Engineer: What is the target, and where is its site?

Analyst: It is a glycosyl transferase family 1 domain-containing protein from Nostoc, possibly just one domain. The site combines largely hydrophobic helical surfaces with neighboring loops. All structures and binding changes here are a computer model's predictions, not measurements.

Engineer: The target sequence is MSQIHYYFFGRIWPYKGLKYLLQAMPLIAERIPEVKLIIAGRGENIIQYFPNGYDEKRYEIINDFIPLEEVSNLFQRSTVTVLPYIEASQSGVAALSYGMGTLVVASEVGGLSEIIQHKKDGLLVPPCDVQSLADAIIYLLSDRDLQKRMQTAAVARCQEDLNWSNIAAHTTQVYYKELNMQNKY

The starting 91-residue minibinder is SKALEKALKIIEEIVDNKIELSDEEIEELGKFVFENLSVKELEELFRSLVADIKRVPGVIELIAKLSNTLPDPAKQFYVRMMFLSVLNQVH

Modelled complex:
């Protein structure tokens, strides 16, 4: 009953940086042998990242669309949500994580860096940096007092600062930017 | 369901044509959506609405307004989390 879980959630797509999290896993497991990664979402076939199979004690894979009741269950079983995105992304998933009561380790990119208060309610790491990602996850998973303080801050943040109007505004701006990039001259 | 198909058609028309709704019209639409759709139908509505990335900014803005019409804060939270979950899983 002492397994430490953390969670990668959303559409499985290259900009979300799953490969960097997978590369970080051996480094994390060296320090925290009981660590388990849940990977959940549809999109790319997650099994392609495991050409020789995977250890089910280490990885739980749900390569499908997840109804909200199951999403809630996955978050409740997890200590940390990891958002190892390569480039600018919407802030909505960080807000979802805070609303579900998990801590966040995320790349310091666009909307994520605007929502997450580094070392107060979550941790920010450089994008595409496997060692920094592993170090942040190890740091957070190794200190239960830190986990409790940050979880309290994240819940308070969700109730006070991360109101729906702000989340909607930030998310809308991300998608308008994405549409303009797709329709370049 | 017929309510789901009607809600989808109405909202797509509003978003596609950039129709501005009065506060009363927002309340009416919210009432229709939240009183006539099951939880599963609401989730499917959101999934269908965000499937086209060009609609996403308009859908976000409208859903924000519709969710504000719910008097129960717990239901507001649930609907908002459902929408964010769907959006994150489609895009």
């Amino acid at each position: 009953m002492s397994q430490i879980h953390y969670y990668f959630f959303g559409r499985i797509w290259p900009y979300k940086g799953l490969k960097y999290l997978l590369q970080a896993m051996p480094l994390i497991a060296e320090r925290i042998p009981e660590v388990k990664l849940i990977i959940a979402g549809r999109g790319e076939n997650i099994i392609q990242y495991f050409p020789n199979g995977y250890d089910e004690k280490r990885y739980e894979i749900i390569n499908d669309f997840i109804p909200l009741e199951e999403v809630s269950n996955l978050f409740q079983r997890s200590t940390v949500t990891v958002l190892p995105y390569i480039e600018a992304s919407q802030s909505g998933v960080a807000a979802l994580s805070y609303g579900m009561g998990t801590l966040v380790v995320a790349s310091e990119v666009g909307g994520l860096s605007e929502i997450i208060q580094h070392k107060k309610d979550g941790l920010l790491v450089p994008p595409c940096d496997v060692q920094s990602l592993a170090d942040a996850i190890i740091y957070l998973l190794s200190d239960r007092d830190l986990q409790k303080r940050m979880q309290t801050a994240a819940v308070a943040r969700c109730q006070e600062d991360l109101n729906w109007s702000n989340i909607a505004a930030h998310t809308t701006q991300v998608y308008y930017k994405e549409l303009n990039m797709q329709n370049k001259y | 369901s017929k309510a789901l198909e009607k809600a989808l058609k109405i909202i797509e028309e509003i978003v596609d044509n950039k129709i501005e709704l009065s506060d009363e019209e927002i309340e009416e639409l919210g009432k229709f959506v939240f009183e006539n759709l099951s939880v599963k139908e609401l989730e499917e509505l959101f999934r269908s609405l965000v499937a086209d990335i060009k609609r996403v900014p308009g859908v976000i803005e409208l859903i924000a307004k519709l969710s504000n019409t719910l008097p129960d804060p717990a239901k507001q939270f649930y609907v908002r989390m459902m929408f964010l979950s769907v959006l994150n899983q489609v895009h």

What does the first candidate, p.Glu25Gln + p.Ser67Thr + p.Leu84Arg, do to this binder?

Analyst: It is predicted to destabilize the complex greatly, leaving no reliable pose. Binder Leu84 lay against target Trp164 and Ile167, whereas the other two positions had little or no contact. Burying a charge is a plausible cause, though not isolated.

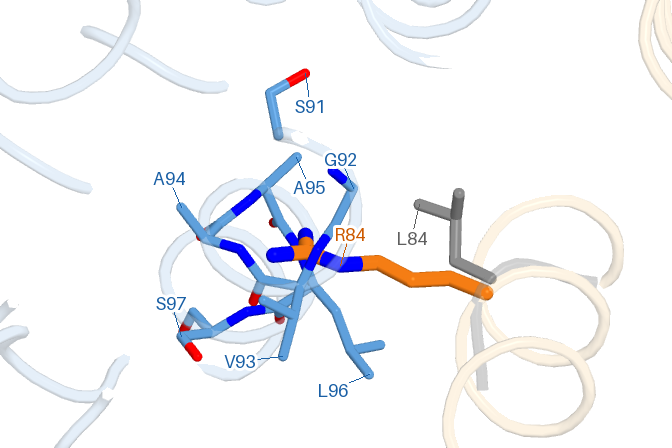
p.Leu84Arg overlaid on the parent's pose near target Gly92, Val93 and Leu96, with the old side chain gray, the new orange and the target blue. The close-ups each come from a single predicted structure, whose polar contacts are dashed; the text goes by what most predictions agree on, which may be fewer bonds.

Engineer: What about p.Ile60Tyr?

Analyst: Predicted stability is about unchanged. The ring keeps isoleucine's contacts with target Ala168 and Thr171 and adds Ile167, while binder Pro57 loses target Leu179. There seems to be room for bulk, but no reward. The starting design remains the parent.

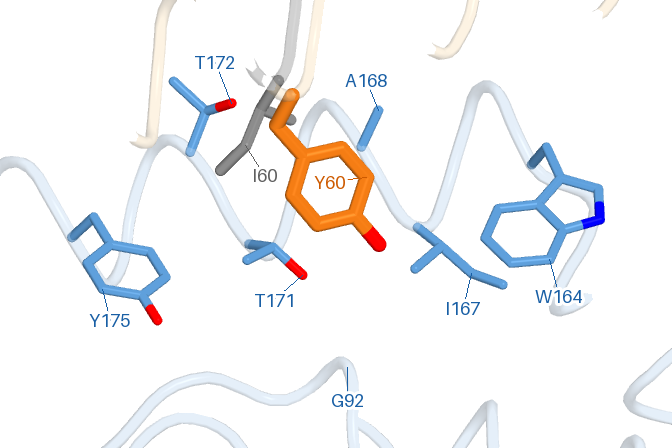
p.Ile60Tyr beside target Ile167, Ala168 and Thr171.

Engineer: And p.Arg80Tyr + p.Val86Leu + p.Leu87Phe?

Analyst: This candidate is less likely to bind, by the model, and its pose is uncertain. In the parent, binder Arg80 and Leu87 rest on target Trp164 and Tyr175, respectively, and binder Val86 grazes target Phe65. Bulkier replacements may crowd that helix face.

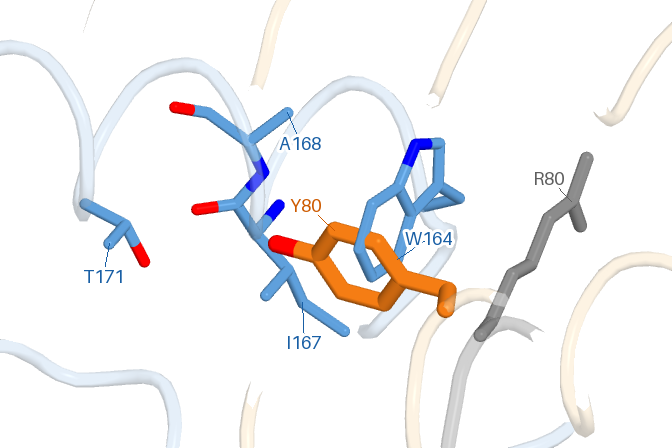
p.Arg80Tyr overlaid on the parent's pose near target Trp164 and Ile167.

Engineer: How does p.Leu87Arg fare?

Analyst: The model makes binding far less likely and finds no dependable pose. Leucine gave target Tyr175 a compact nonpolar partner, which a long, charged side chain probably cannot replace.

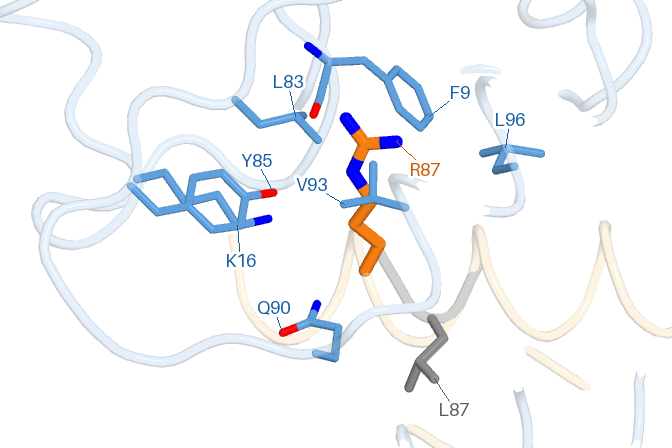
p.Leu87Arg overlaid on the parent's pose near target Gln90, Val93 and Leu96.

Engineer: What happens with p.Leu84Phe?

Analyst: Binding is about as likely as before, by the model. Phenylalanine keeps target Trp164 and Ile167 and also reaches Gly92 and Thr171. The pocket apparently accepts a larger hydrophobe without benefiting, so leucine stays.

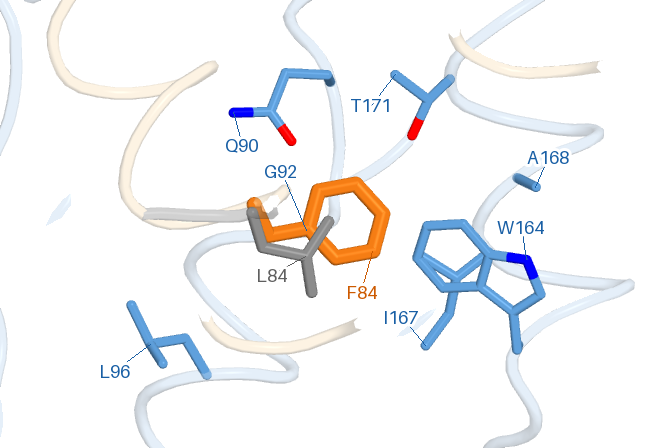
p.Leu84Phe among target Gly92, Trp164, Ile167 and Thr171.

Engineer: And p.Ser85Thr?

Analyst: It is predicted to destabilize the complex, with no trustworthy pose. Serine only brushes target Phe9, Ile66, Leu68, Val71 and Leu96. Those contacts don't explain the loss, though a branched side chain may fit poorly there or strain the helix.

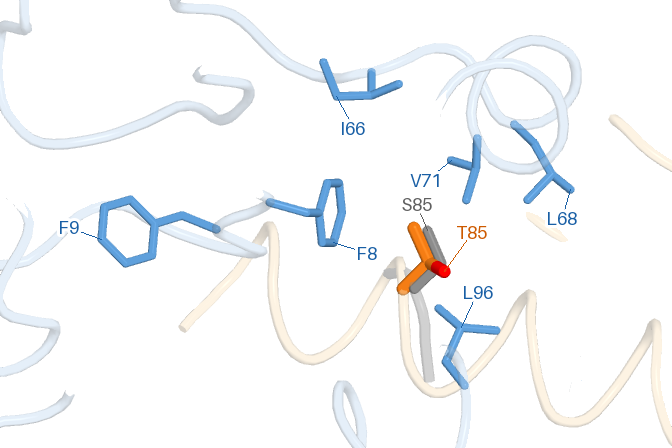
p.Ser85Thr near target Phe9, Ile66 and Leu68.

Engineer: What of p.Ile53Val?

Analyst: The model sees essentially no change in stability. The shorter side chain keeps target Tyr175 but loses Leu179, suggesting that contact is dispensable. The parent is unchanged.

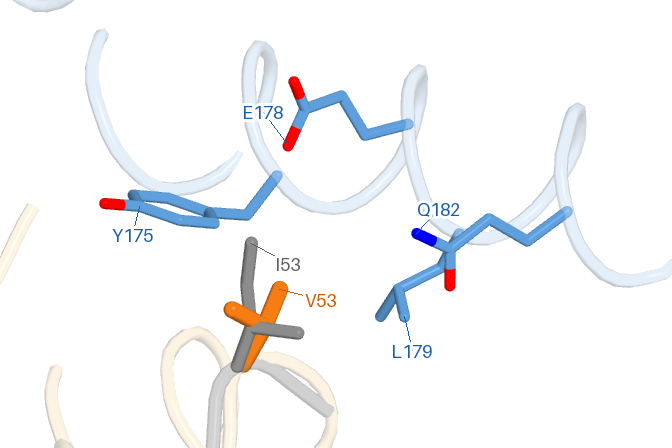
p.Ile53Val beside target Tyr175 and Leu179.

Engineer: What does p.Gln89Asp + p.Val90Glu do?

Analyst: The pair is predicted to stabilize the complex and becomes the parent. Binder Gln89 lay on target Phe9, Phe65 and Ile66. In a shifted pose, Asp89 instead hydrogen-bonds to target Tyr15 and forms a salt bridge with Lys16, a natural partner for an acid. Binder position 90 loses its backbone bond to target Arg11, while binder Val39 and Lys40 settle onto target Phe65. The contacts point to aspartate, but neither mutation appears alone.

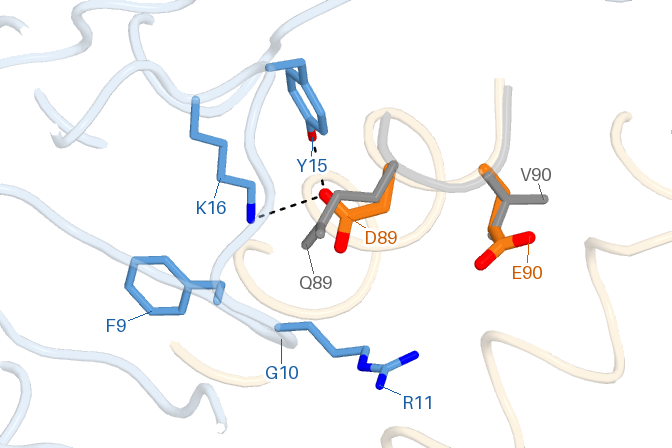
p.Gln89Asp + p.Val90Glu near target Arg11, Tyr15 and Lys16, with the old binder overlaid on the new pose.

Engineer: And p.Phe77Lys + p.Leu84Met + p.Asn88Asp?

Analyst: Binding becomes more likely, by the model, so all three carry forward. Binder position 77 gives up hydrophobic contacts with target Val71, Phe75 and Leu96, keeps Met100 and hydrogen-bonds to the Gly99 backbone. Flexible Met84 retains leucine's target partners and adds Thr171. Binder position 88 exchanges a hydrogen bond to target Tyr15 for contact with Gln90. Their separate contributions are unknown.

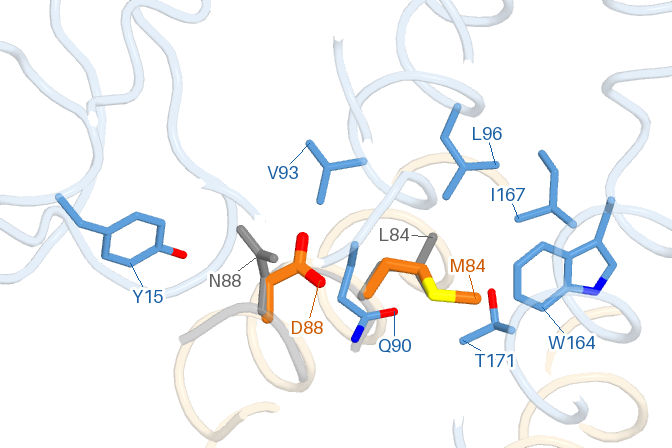
p.Leu84Met + p.Asn88Asp near target Gln90, Leu96, Trp164 and Thr171.

Engineer: How about p.Pro57Ile + p.Ala64Trp + p.Tyr78Asp?

Analyst: Predicted stability falls sharply, and no convincing pose emerges. Binder Pro57 nestled against target Tyr175, Tyr176 and Leu179, binder Ala64 against target Trp164, and binder Tyr78 against target Phe9, Leu68 and Val71. Crowding or an acid on a nonpolar patch could each be responsible.

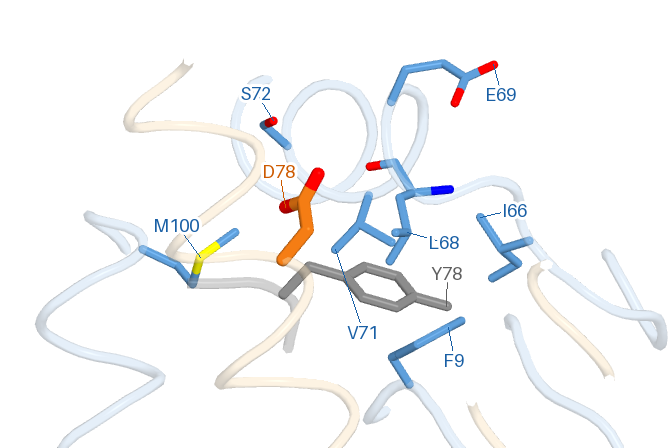
p.Tyr78Asp near target Phe9, Leu68 and Val71.

Engineer: What about p.Arg80Asn + p.Asp88Val + p.Asp89Gln?

Analyst: By the model, it is about as likely to bind as the parent, which stays. The pose shifts, and binder Gln89 returns to target Phe9, Phe65 and Ile66, abandoning the Lys16 salt bridge. Binder Val88 trades target Gln90 for Phe9, Gly92, Val93 and a backbone bond with Arg11. Binder Asn80 loses target Leu96 but hydrogen-bonds to Trp164.

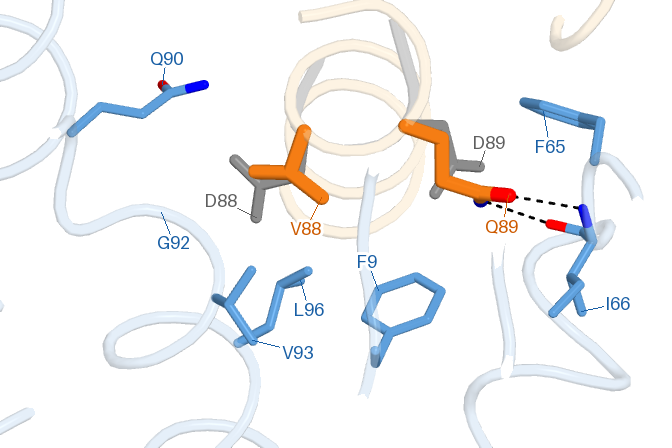
p.Asp89Gln + p.Asp88Val near target Phe9, Phe65 and Val93, with the old binder overlaid on the new pose.

Engineer: And just p.Arg80Asn + p.Asp89Gln?

Analyst: That is predicted to destabilize the complex. The pose shifts and both residues make the same contacts as in the previous candidate. Only binder Val88 is missing, so its nonpolar packing probably offset the cost of this pair.

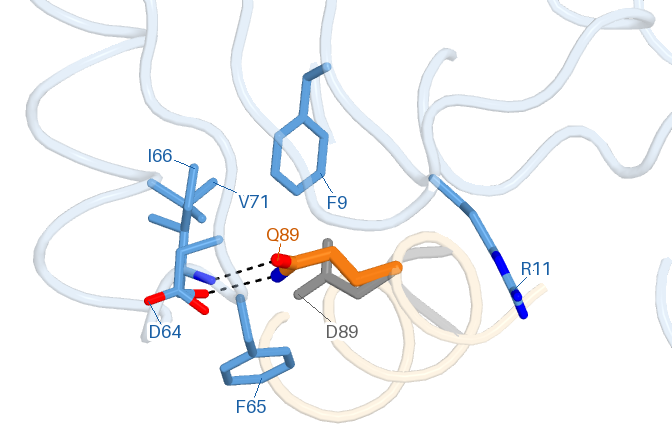
p.Asp89Gln near target Phe9, Phe65 and Ile66, with the old binder overlaid on the new pose.

Engineer: What does p.Ala64Met + p.Arg80Asn give?

Analyst: A candidate far less likely to bind, by the model. Both residues still touch target Trp164, but binder positions 64 and 67 lose their hydrogen bonds to it, and binder position 80 loses target Leu96. Methionine may be too large for this close approach, though asparagine could contribute.

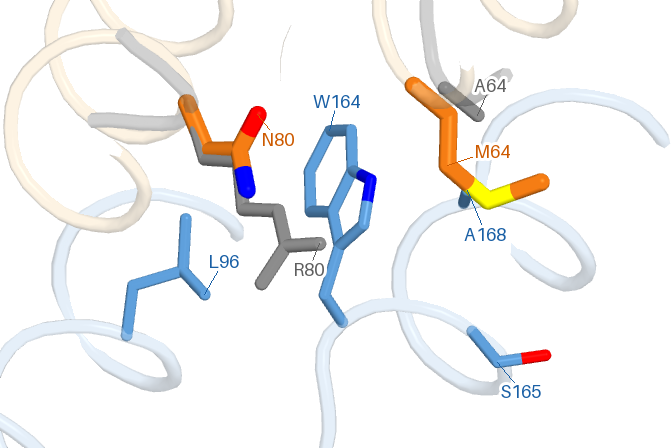
p.Ala64Met + p.Arg80Asn around target Trp164 and Leu96.

Engineer: And p.Val39Asp?

Analyst: This mutation is predicted to stabilize the complex, making it the parent. Aspartate keeps valine's contacts with target Phe65 and Leu68 and adds a hydrogen bond to the Leu68 backbone, plausibly satisfying an exposed amide. Binder Glu43 also regains a salt bridge with target Arg42.

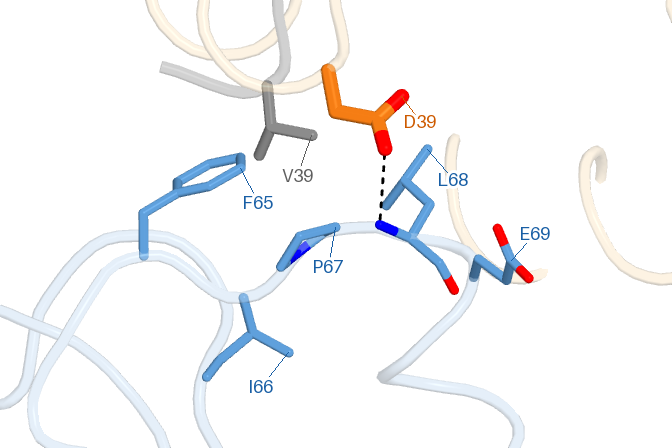
p.Val39Asp beside target Phe65 and Leu68.

Engineer: How does p.Ala64Trp + p.Asn68Met + p.Met81Glu fare?

Analyst: The model predicts severe destabilization and cannot place the binder reliably. Binder Met81 sat among target Phe9, Val93, Leu96, Ser97 and Met100, a mostly greasy setting ill suited to glutamate. Binder Ala64 lay against target Trp164, which binder Asn68 only skimmed, so crowding there is another suspect.

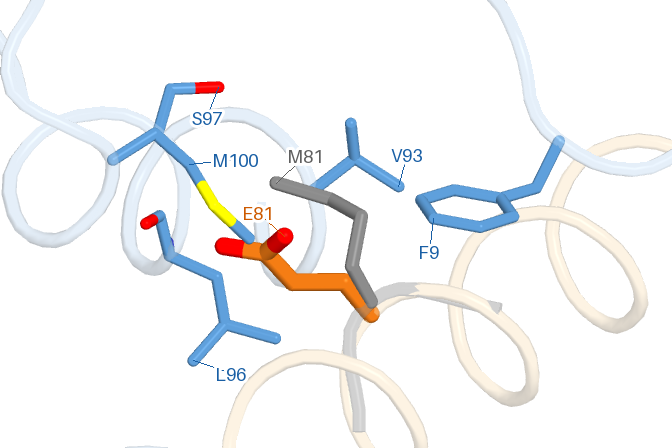
p.Met81Glu overlaid on the parent's pose among target Phe9, Val93, Leu96 and Met100.

Engineer: What about p.Ile60Leu + p.Met82Ser?

Analyst: Binding is less likely, by the model. Binder Leu60 keeps target Thr171 and Thr172 but loses Ala168 and Tyr175. Binder Ser82 scarcely reaches target Phe9, whereas methionine covered both Phe9 and Leu68. Thinner packing at either place could account for it.

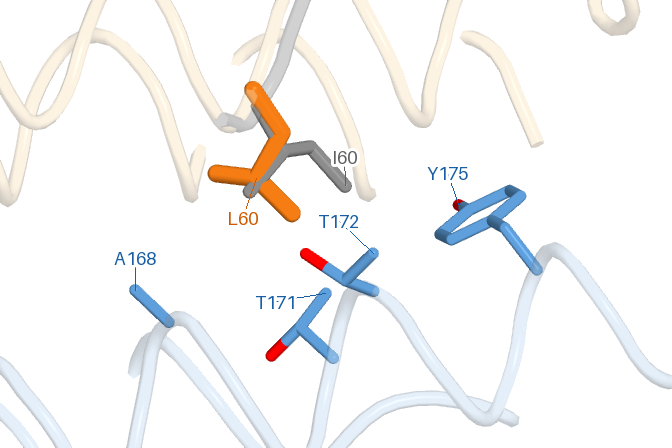
p.Ile60Leu beside target Ala168, Thr171, Thr172 and Tyr175.

Engineer: And p.Asp39Tyr?

Analyst: It is predicted to destabilize the complex. Tyrosine still touches target Phe65 but loses Leu68, including the backbone hydrogen bond. That supports a role for the short acceptor, which aromatic bulk seemingly cannot fill.

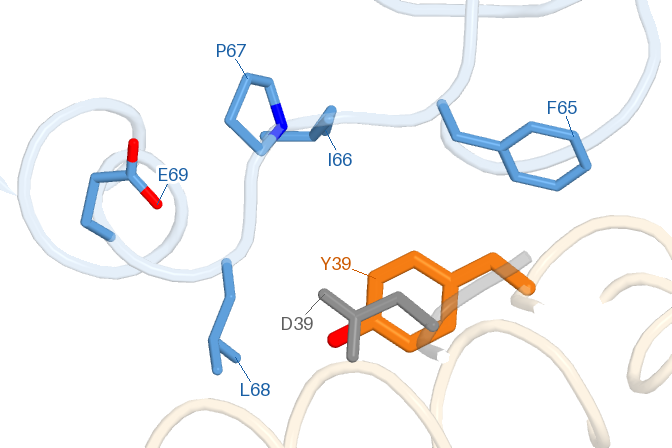
p.Asp39Tyr beside target Phe65 and Leu68.

Engineer: What happens with p.Glu44Leu + p.Asp89Asn?

Analyst: The model rates this candidate much less likely to bind. Binder position 44 has no steady contact either way. Neutral Asn89 leaves target Arg11, Trp13, Tyr15 and Lys16 for Phe9, Phe65 and Ile66, and in the shifted pose binder Asp39 loses its hydrogen bond. The missing charge at 89 is the likelier cause, though not isolated.

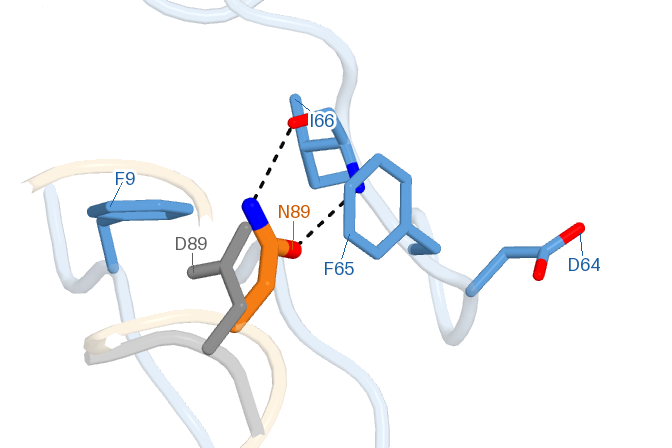
p.Asp89Asn near target Phe9, Phe65 and Ile66, with the old binder overlaid on the new pose.

Engineer: Which design is best overall?

Analyst: The one carrying p.Val39Asp + p.Phe77Lys + p.Leu84Met + p.Asn88Asp + p.Gln89Asp + p.Val90Glu. By the model, it is far more likely to bind than the start, with a confidently predicted interface. Its sequence is SKALEKALKIIEEIVDNKIELSDEEIEELGKFVFENLSDKELEELFRSLVADIKRVPGVIELIAKLSNTLPDPAKQKYVRMMFMSVLDDEH

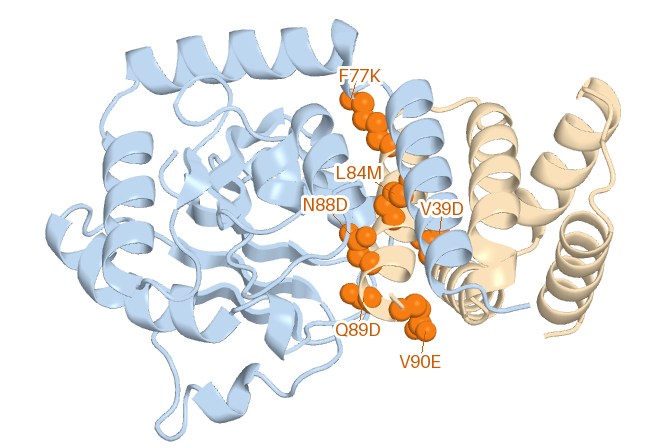
The whole final complex, target pale blue and binder pale orange, with side chains that differ from the start as orange spheres.

Engineer: So what does this target want from a binder?

Analyst: The predictions favor a nonpolar core with well-placed polar anchors. Binder Tyr78, Met81 and Met82 cover the target patch around Phe9, Leu68 and Met100. A hydrophobe at binder position 84 meets target Trp164, while binder Pro57, Ile60 and Leu87 meet target Tyr175. Around that core, the model favors binder Asp39 bonding to the target Leu68 backbone, and binder Asp89 engaging target Tyr15 and Lys16. Binder Lys77, reaching the target Gly99 backbone, has support only in combination.

The predictions argue against arginine at binder position 87, threonine at 85 and tyrosine at 39. With less certainty, since other mutations came along, they also discourage charges at 78, 81 and 84, large side chains at 64, and neutralizing 89 without compensation. Extra aromatic contact at 60 or 84 brings no predicted gain by itself.